The target is an HxlR family transcriptional regulator from Alphaproteobacteria.

Target sequence: MNASETYPSGCGALAMLTRIANRWSILALLLVAQRPHRFNELRRAMGAISQKMLSQTLKGLERDGLVNRKVTPTVPVTVEYSITELGASLVGSASSLWTWSDAYFADVVQARARFDLQHGLNGSSARAELYRASA

Starting minibinder sequence: SVIEELLDAIDKNQAELKALAAALEAAESSGDSDEARETRRQIAEVIFTFQRNFVRLRKELQKEAEKQ

In silico complex, binder last:
Amino acid sequence: MNASETYPSGCGALAMLTRIANRWSILALLLVAQRPHRFNELRRAMGAISQKMLSQTLKGLERDGLVNRKVTPTVPVTVEYSITELGASLVGSASSLWTWSDAYFADVVQARARFDLQHGLNGSSARAELYRASA
Amino acid sequence: SVIEELLDAIDKNQAELKALAAALEAAESSGDSDEARETRRQIAEVIFTFQRNFVRLRKELQKEAEKQ
């Protein structure tokens, strides 16, 4: 296959766009880009989203490196979601998502590998990715 | 509402991209280079439409935030 003649990293960029191009991921991303939100704040702002779907959505955005999850050891524990510099790059530029995805898909891959390691998703593929990168 | 319409359009864009990604994989597996090329053209069109919907949604959410 010669996707490089038209889209130099095309398969990876397309897969990433397909993953995030849905109402919940985009709405959550844009809301946290305006200001940090707690989980239940986001749920109220997003309307009819279930708690399970919002949790899955936020984990996916964090895994892609687009939002930060900040845990503050208050009583009770405070969790806030905010935009990363990578996420702000996506939102603030209004640039072509294809061009952004092509330029930054490697950064997203690395963010996903770190997330998987930190959250016990360290099956052979996640560990193999980190091992290959260090070799 | 305009926001709900844009959210619906974004979900439609995702469904289109999923279908076109599968079609591209099939065309490439079968060696049908004309079909692969047409599918890539269609993917580019959907990406452009998604970008427009994304930018418009961002602007609408900014308007709602400014009303606060």
């Amino acid at each position: 296959m010669n996707a490089s003649e038209t889209y130099p990293s095309g398969c990876g960029a397309l897969a990433m766009l397909t993953r995030i191009a849905n109402r919940w991921s985009i709405l959550a991303l844009l809301l946290v880009a305006q200001r940090p939100h707690r989980f239940n704040e986001l749920r109220r702002a997003m309307g009819a989203i279930s708690q399970k779907m919002l949790s899955q959505t936020l984990k996916g955005l964090e895994r892609d490196g687009l939002v930060n999850r900040k845990v503050t050891p208050t009583v009770p524990v405070t969790v806030e979601y905010s935009i990363t510099e990578l996420g702000a790059s996506l939102v603030g530029s209004a640039s072509s998502l294809w061009t952004w995805s092509d330029a930054y898909f490697a950064d997203v891959v690395q963010a996903r590998a770190r997330f998987d390691l930190q959250h016990g998703l360290n099956g052979s593929s996640a560990r193999a990715e980190l091992y290959r990168a260090s070799a | 509402s305009v926001i709900e319409e844009l959210l619906d359009a974004i979900d439609k864009n995702q469904a289109e991209l999923k279908a076109l990604a599968a079609a591209l994989e099939a065309a490439e597996s079968s060696g049908d280079s004309d079909e692969a090329r047409e599918t890539r053209r269609q993917i580019a069109e959907v990406i452009f439409t998604f970008q427009r919907n994304f930018v418009r949604l961002r602007k609408e959410l900014q308007k709602e935030a400014e009303k606060q």

All structures and outcomes here are computed predictions, not laboratory measurements.

## Trial 1: E4Q and D8E

E4Q and D8E alter two acidic residues on binder helix 1, both salt-bridged to target R23. With these mutations, the binder likely ranks below the starting design, which remains the current lead. Both new side chains only graze R23. Glutamine lacks the charge, and the longer glutamate may place its charge poorly, but their effects are not separated.

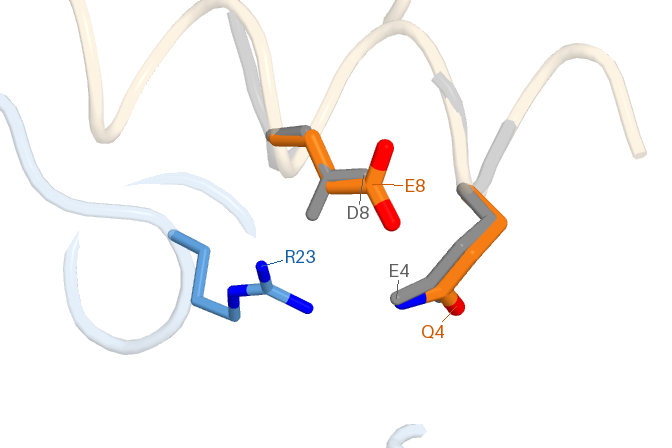
E4Q and D8E near target R23, with the old binder overlaid on the new pose, old side chains in gray, new ones in orange and the target in blue. The close-ups each come from a single predicted structure, whose polar contacts are dashed; the description keeps to bonds found in a majority of the models.

## Trial 2: L61D

L61D replaces a leucine on binder helix 2 that rests against target L27 and L30 and makes a backbone hydrogen bond to target Q34. The variant is predicted to bind far more loosely than the current lead. No reliable pose emerges, plausibly because a short, charged side chain is a poor partner for two leucines.

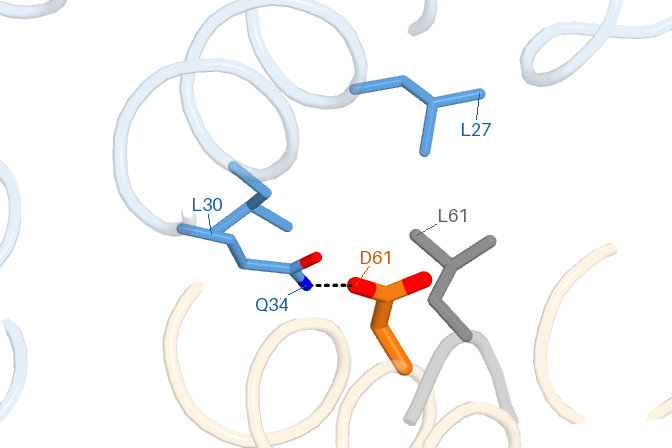
L61D with target L27, L30 and Q34.

## Trial 3: D8G and Q62L

D8G replaces a salt-bridge partner of target R23, while Q62L alters a helix 2 residue that only brushes target Q34. Predicted affinity decreases relative to the current lead, and the binder's placement becomes uncertain. Glycine removes the charge and may loosen helix 1, although a contribution from Q62L cannot be excluded.

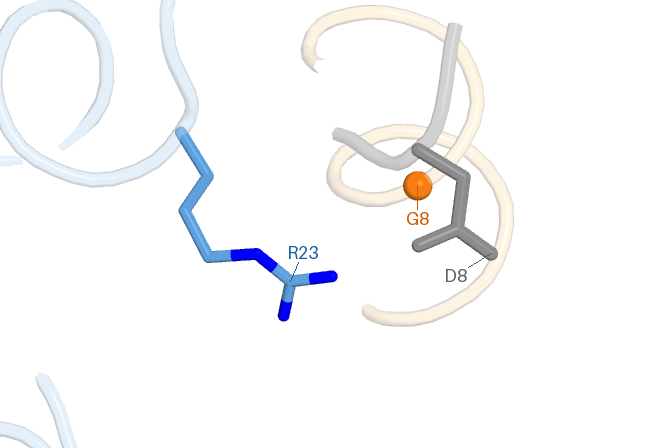
D8G beside target R23.

## Trial 4: D11Q

D11Q changes a helix 1 aspartate that lies against target R23, forms a salt bridge with it and hydrogen-bonds to its backbone. Introducing the mutation brings a decline in modelled binding, with no dependable pose. Glutamine can still form hydrogen bonds, so the loss suggests that aspartate's charge or shorter reach matters here.

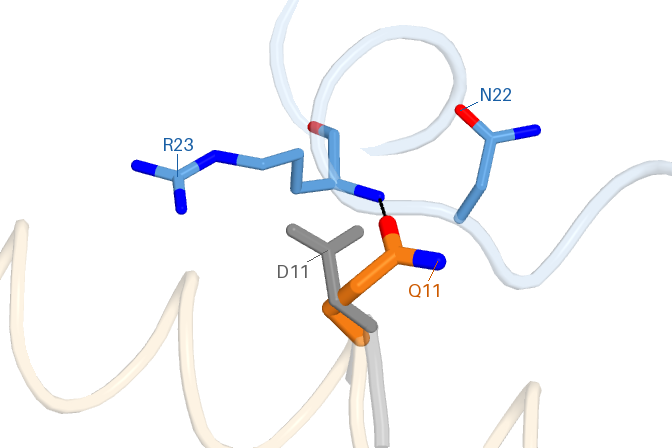
D11Q with target N22 and R23.

## Trial 5: F50M

F50M replaces an aromatic residue on binder helix 2 that contacts target A21, I26 and L97. If it is built in, the target is expected to find the binder a much looser partner. The complex is no longer modelled with confidence. Methionine is also hydrophobic, so this site probably depends on the ring's breadth and rigidity.

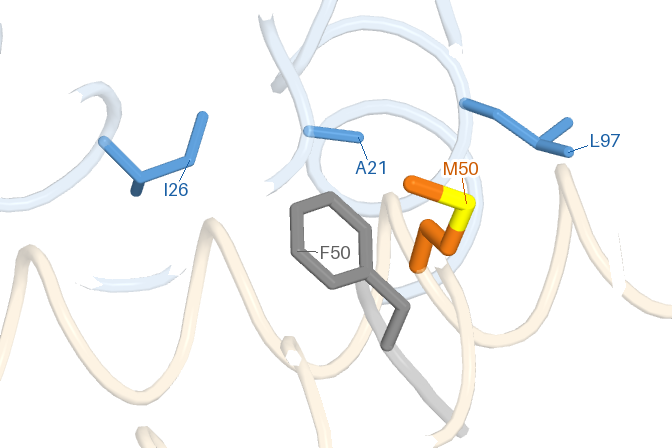
F50M among target A21, I26 and L97.

## Trial 6: F54M and R58N

F54M and R58N lie a turn apart on binder helix 2. F54 contacts target I26, L30 and V91, while R58 lies against L30 and V91 and hydrogen-bonds to the V91 backbone. With both mutations, the binder likely ranks above the current lead, and the pair is carried forward.

M54 keeps the ring's partners, N58 retains only L30, and binder L61 gains target L31. A flexible methionine and a shorter neighbor may let the helix settle more comfortably, but neither mutation can be credited alone.

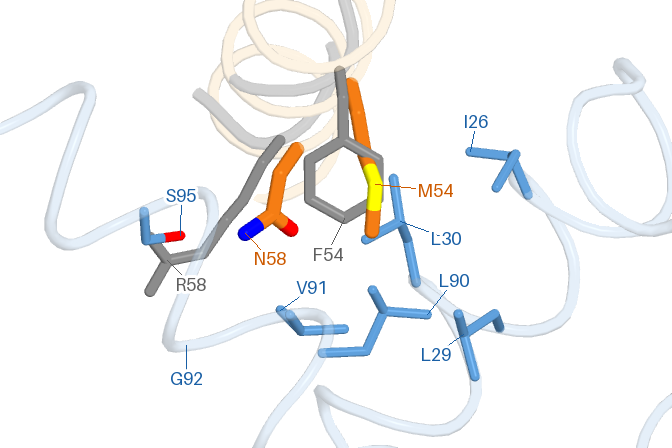
F54M and R58N with nearby target residues, including I26, L30 and V91.

## Trial 7: K59R

K59R exchanges a helix 2 lysine that makes only glancing contact with target W98. Predicted binding is about the same as for the current lead, which keeps K59. The arginine finds no consistent partner, as might be expected of a conservative change at the edge of the interface.

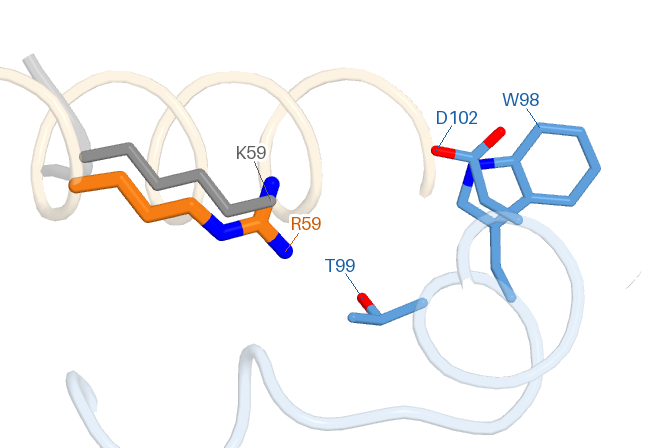
K59R near target W98, T99 and D102.

## Trial 8: L7Y and L57V

L7Y replaces a helix 1 leucine lying against target R23 and L27, and L57V shortens a helix 2 leucine that contacts target L30. Computed affinity falls sharply relative to the current lead, and no trustworthy pose remains. Tyrosine may crowd its site, while valine may fall short of L30 and is less suited to a helix. Either could be responsible.

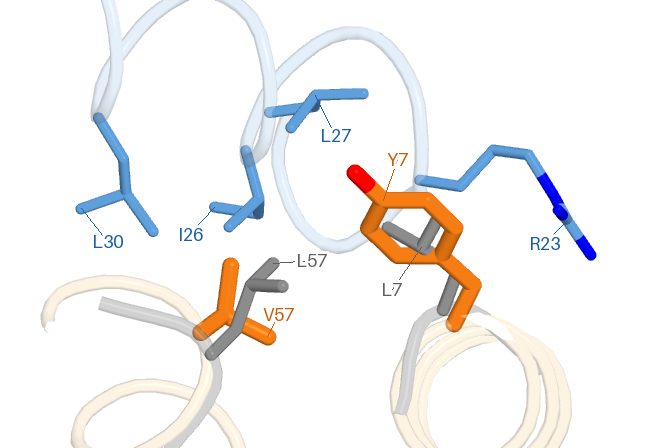
L7Y and L57V overlaid on the earlier pose, with target R23, I26, L27 and L30.

## Trial 9: E4D and Q51D

E4D shortens a salt-bridge partner of target R23, and Q51D changes a helix 2 glutamine that now only skims target S93, A94 and L97. Introducing them produces no clear shift in predicted binding, and neither is kept.

D4 has no stable contact, D51 remains marginal, and binder M54 loses target L30 and V91. The contacts do not explain why these losses are tolerated, but the result suggests that the E4 salt bridge is dispensable.

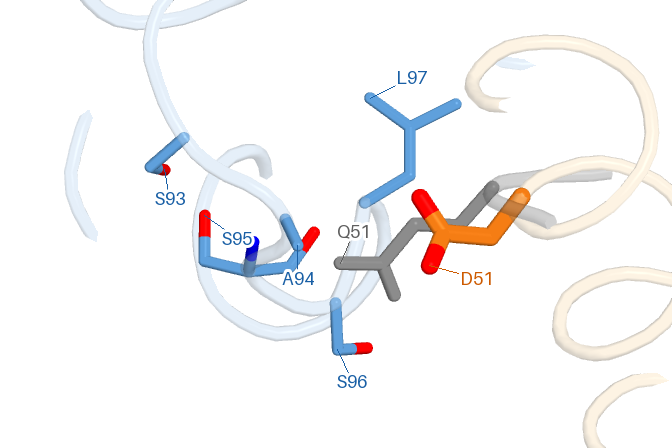
Q51D beside target S93 through L97.

## Trial 10: L7Q

L7Q puts a polar side chain in place of the binder leucine that contacts target R23 and L27. With this mutation built in, the binder is expected to be a far looser partner than the current lead. It cannot be placed reliably. Glutamine is broadly similar in size, which points to a need for nonpolar surface against L27 and the aliphatic stem of R23.

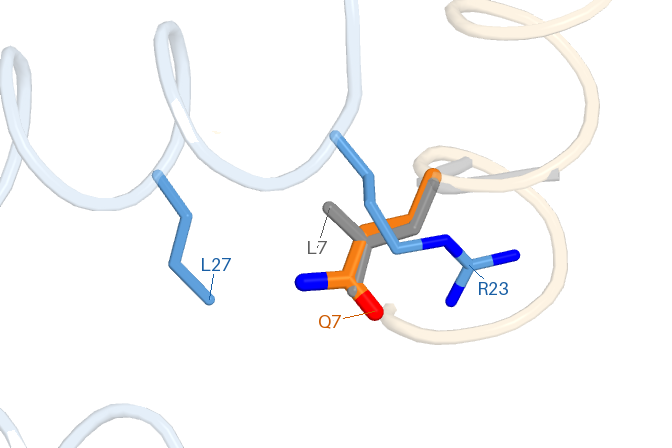
L7Q overlaid on the earlier pose, with target R23 and L27.

## Trial 11: V55G

V55G removes a helix 2 side chain that sits against target A94 and W98. With it, the binder likely ranks above the current lead, and the mutation is carried forward.

G55 hardly reaches either residue. However, binder Q51 gains a hydrogen bond to the target S93 backbone, and binder M54 gains target A94 while losing L30. Although glycine usually destabilizes helices, removing the branched valine may allow a closer approach here.

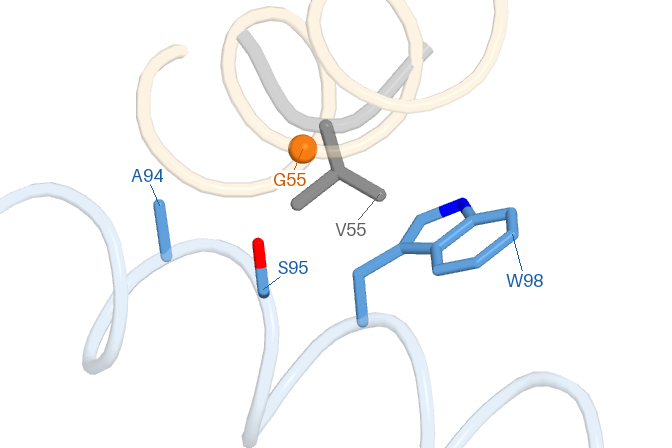
V55G with target A94, S95 and W98.

## Trial 12: V2I

V2I enlarges a residue at the start of binder helix 1 that has no lasting target contact. The variant's predicted binding is essentially that of the current lead, so V2 stays. I2 also remains out of contact, which probably accounts for the result. A new contact between binder E28 and target S9 brings no evident benefit.

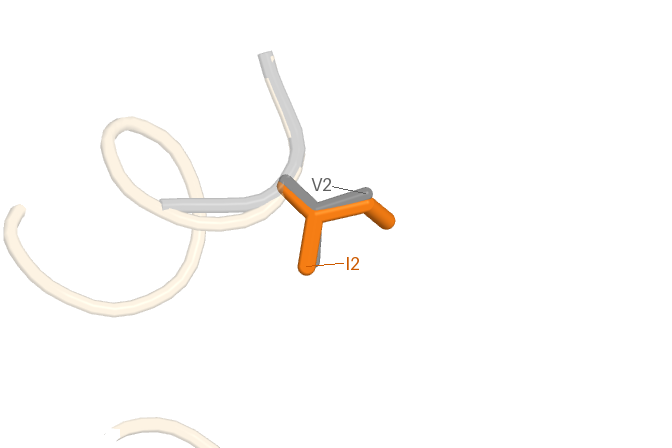
V2I, with no target residue close enough to be drawn.

## Trial 13: Q14L

Q14L replaces a helix 1 glutamine that hydrogen-bonds to the target T18 backbone and contacts target A21 and N22. Predicted affinity drops far below that of the current lead.

Leucine keeps the A21 and N22 contacts but cannot form the hydrogen bond, and the pose shifts. Binder L7 loses target L27, binder I10 loses target N22 and I26, and binder F48 gains target W100, S101 and F105. The glutamine's hydrogen bond thus appears to hold helix 1 in register.

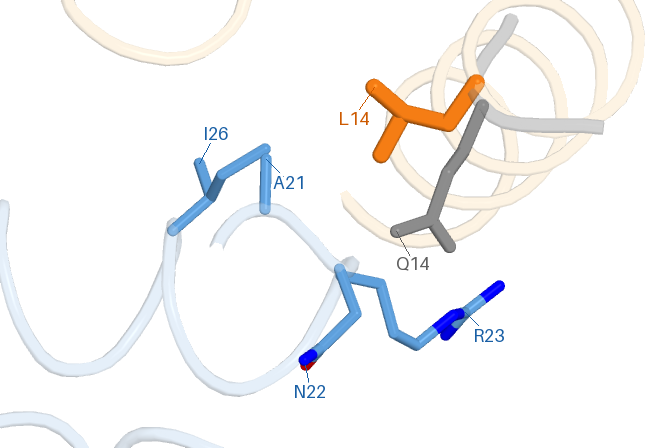
Q14L with target A21, N22, R23 and I26, with the old binder overlaid on the new pose.

## Trial 14: Q51M

Q51M changes the binder glutamine that now hydrogen-bonds to the target S93 backbone and rests on target A94. Introducing it gives a large improvement in modelled binding, and the variant becomes the current lead.

M51 fits against target L90, S93 and A94. Elsewhere, binder I10 gains target A21, binder Q14 hydrogen-bonds to the target R19 backbone, and binder R52 meets target W98. Covering this largely nonpolar patch with a flexible hydrophobic chain probably outweighs the lost hydrogen bond.

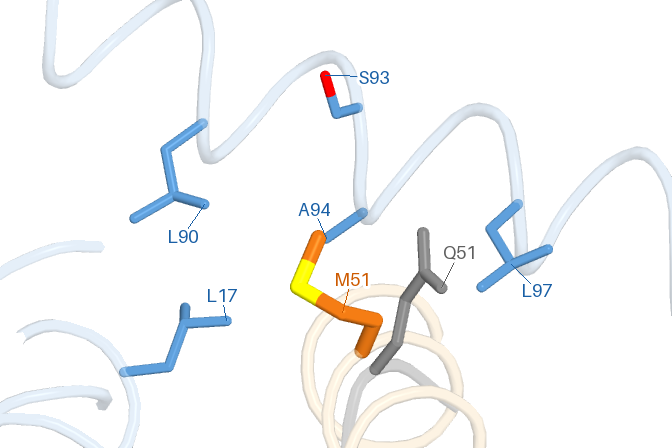
Q51M among target L17, L90, S93, A94 and L97.

## Trial 15: M54E

M54E substitutes an acid for the binder methionine that contacts target I26, L30, L90, V91 and A94. If this change is made, the target is expected to hold the binder far more weakly than the current lead. No convincing pose is found. Both phenylalanine and methionine are accommodated here, so the likely cost is burying a charge among nonpolar side chains.

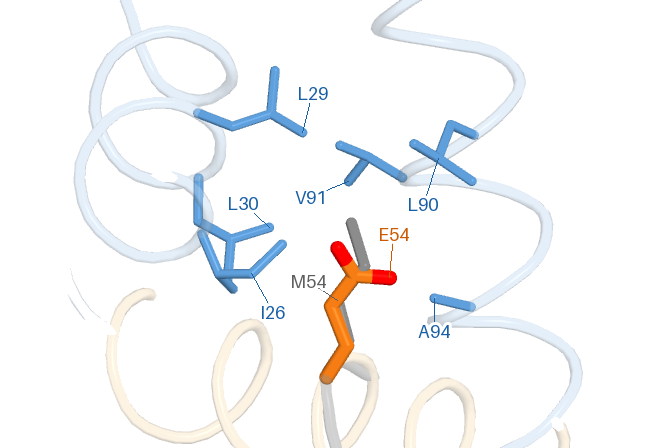
M54E overlaid on the earlier pose, with target I26, L29, L30, L90, V91 and A94.

## Trial 16: I47W

I47W enlarges a helix 2 residue that contacts target L17. With this mutation, the binder likely ranks far below the current lead. W47 still meets L17 and binder A21 gains target L14, but binder Q14 loses its hydrogen bond to the target R19 backbone. The bulky ring may disturb the neighboring helix, though these modest contact changes do not fully explain so large a drop.

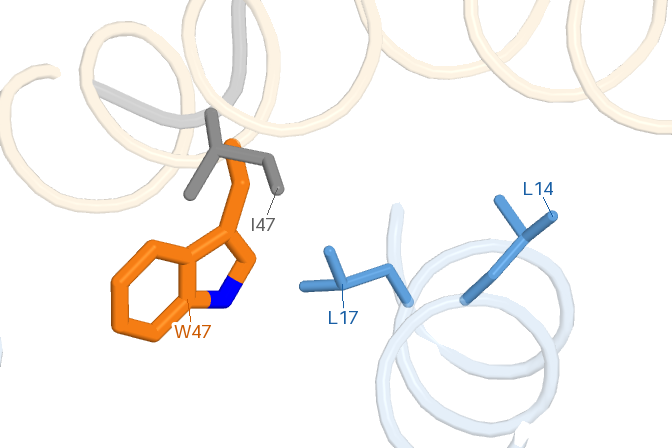
I47W beside target L14 and L17.

## Trial 17: D11L and I47Y

D11L replaces the binder aspartate paired with target R23, and I47Y replaces the isoleucine against target L17. The variant is predicted to be much looser than the current lead, and its pose is unresolved. Leucine cannot reproduce the polar bonds to R23, and tyrosine may be too bulky. Both readings agree with D11Q and I47W, but this trial cannot apportion the loss.

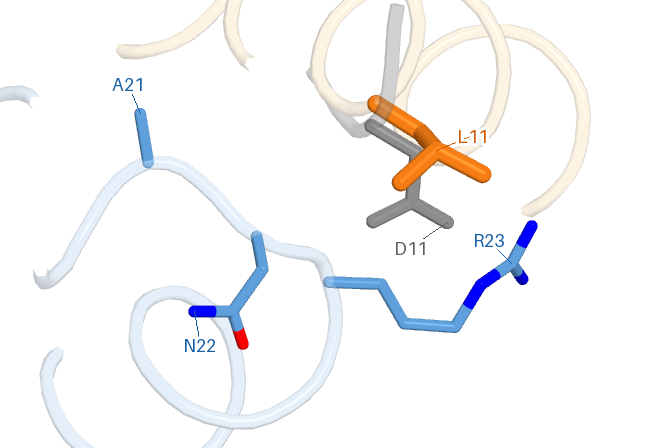
D11L overlaid on the earlier pose, with target A21, N22 and R23.

## Trial 18: R56K

R56K exchanges a helix 2 arginine that lies against target W98. Computed affinity roughly matches that of the current lead, which keeps R56. Lysine preserves the contact, suggesting that either long, basic side chain can cover the tryptophan ring.

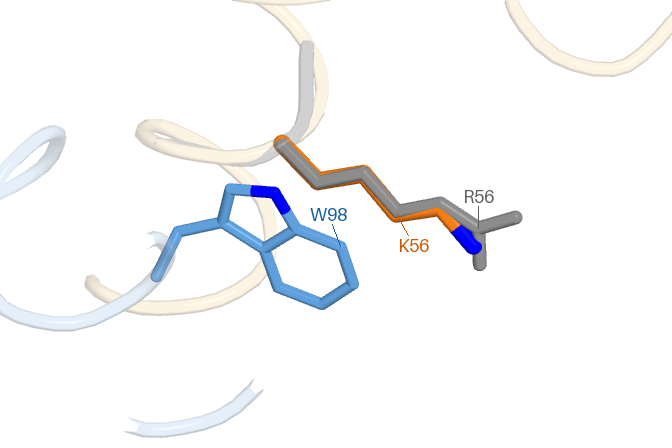
R56K beside target W98.

## Final design and target preferences

The best design is the trial 14 variant, which carries Q51M, F54M, V55G and R58N. Its interface is modelled with confidence, and it is predicted to bind far better than the starting design.

Final sequence: SVIEELLDAIDKNQAELKALAAALEAAESSGDSDEARETRRQIAEVIFTFMRNMGRLNKELQKEAEKQ

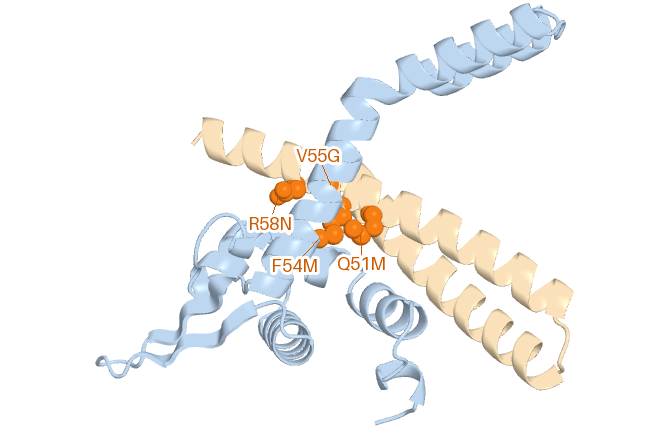
The final complex, with the target in pale blue, the binder in pale orange and side chains that differ from the start as orange spheres.

On binder helix 1, the predictions favor specific polar contacts beside aliphatic packing. D11 engages both the charge and the backbone of target R23, and Q14 hydrogen-bonds to the backbone of target T18 and R19. Binder D8 seems more important than E4, although neither is mutated alone. Position 7 favors leucine against target R23 and L27.

On binder helix 2, the predictions favor hydrophobic side chains matched to the available space: isoleucine at 47 against target L17, phenylalanine at 50 against target A21 and I26, and leucine at 61 against target L27 and L30. Methionines at 51 and 54 cover the patch around target L90 and A94, with glycine at 55 apparently making room. The support for M54 and N58 applies only to the pair.

The predictions disfavor acids at binder positions 54 and 61, large aromatics at 47, glutamine at 7, loss of the ring at 50, and removal of the D11 charge or the Q14 hydrogen bonds. Conservative changes at 2, 56 and 59 offer no predicted gain.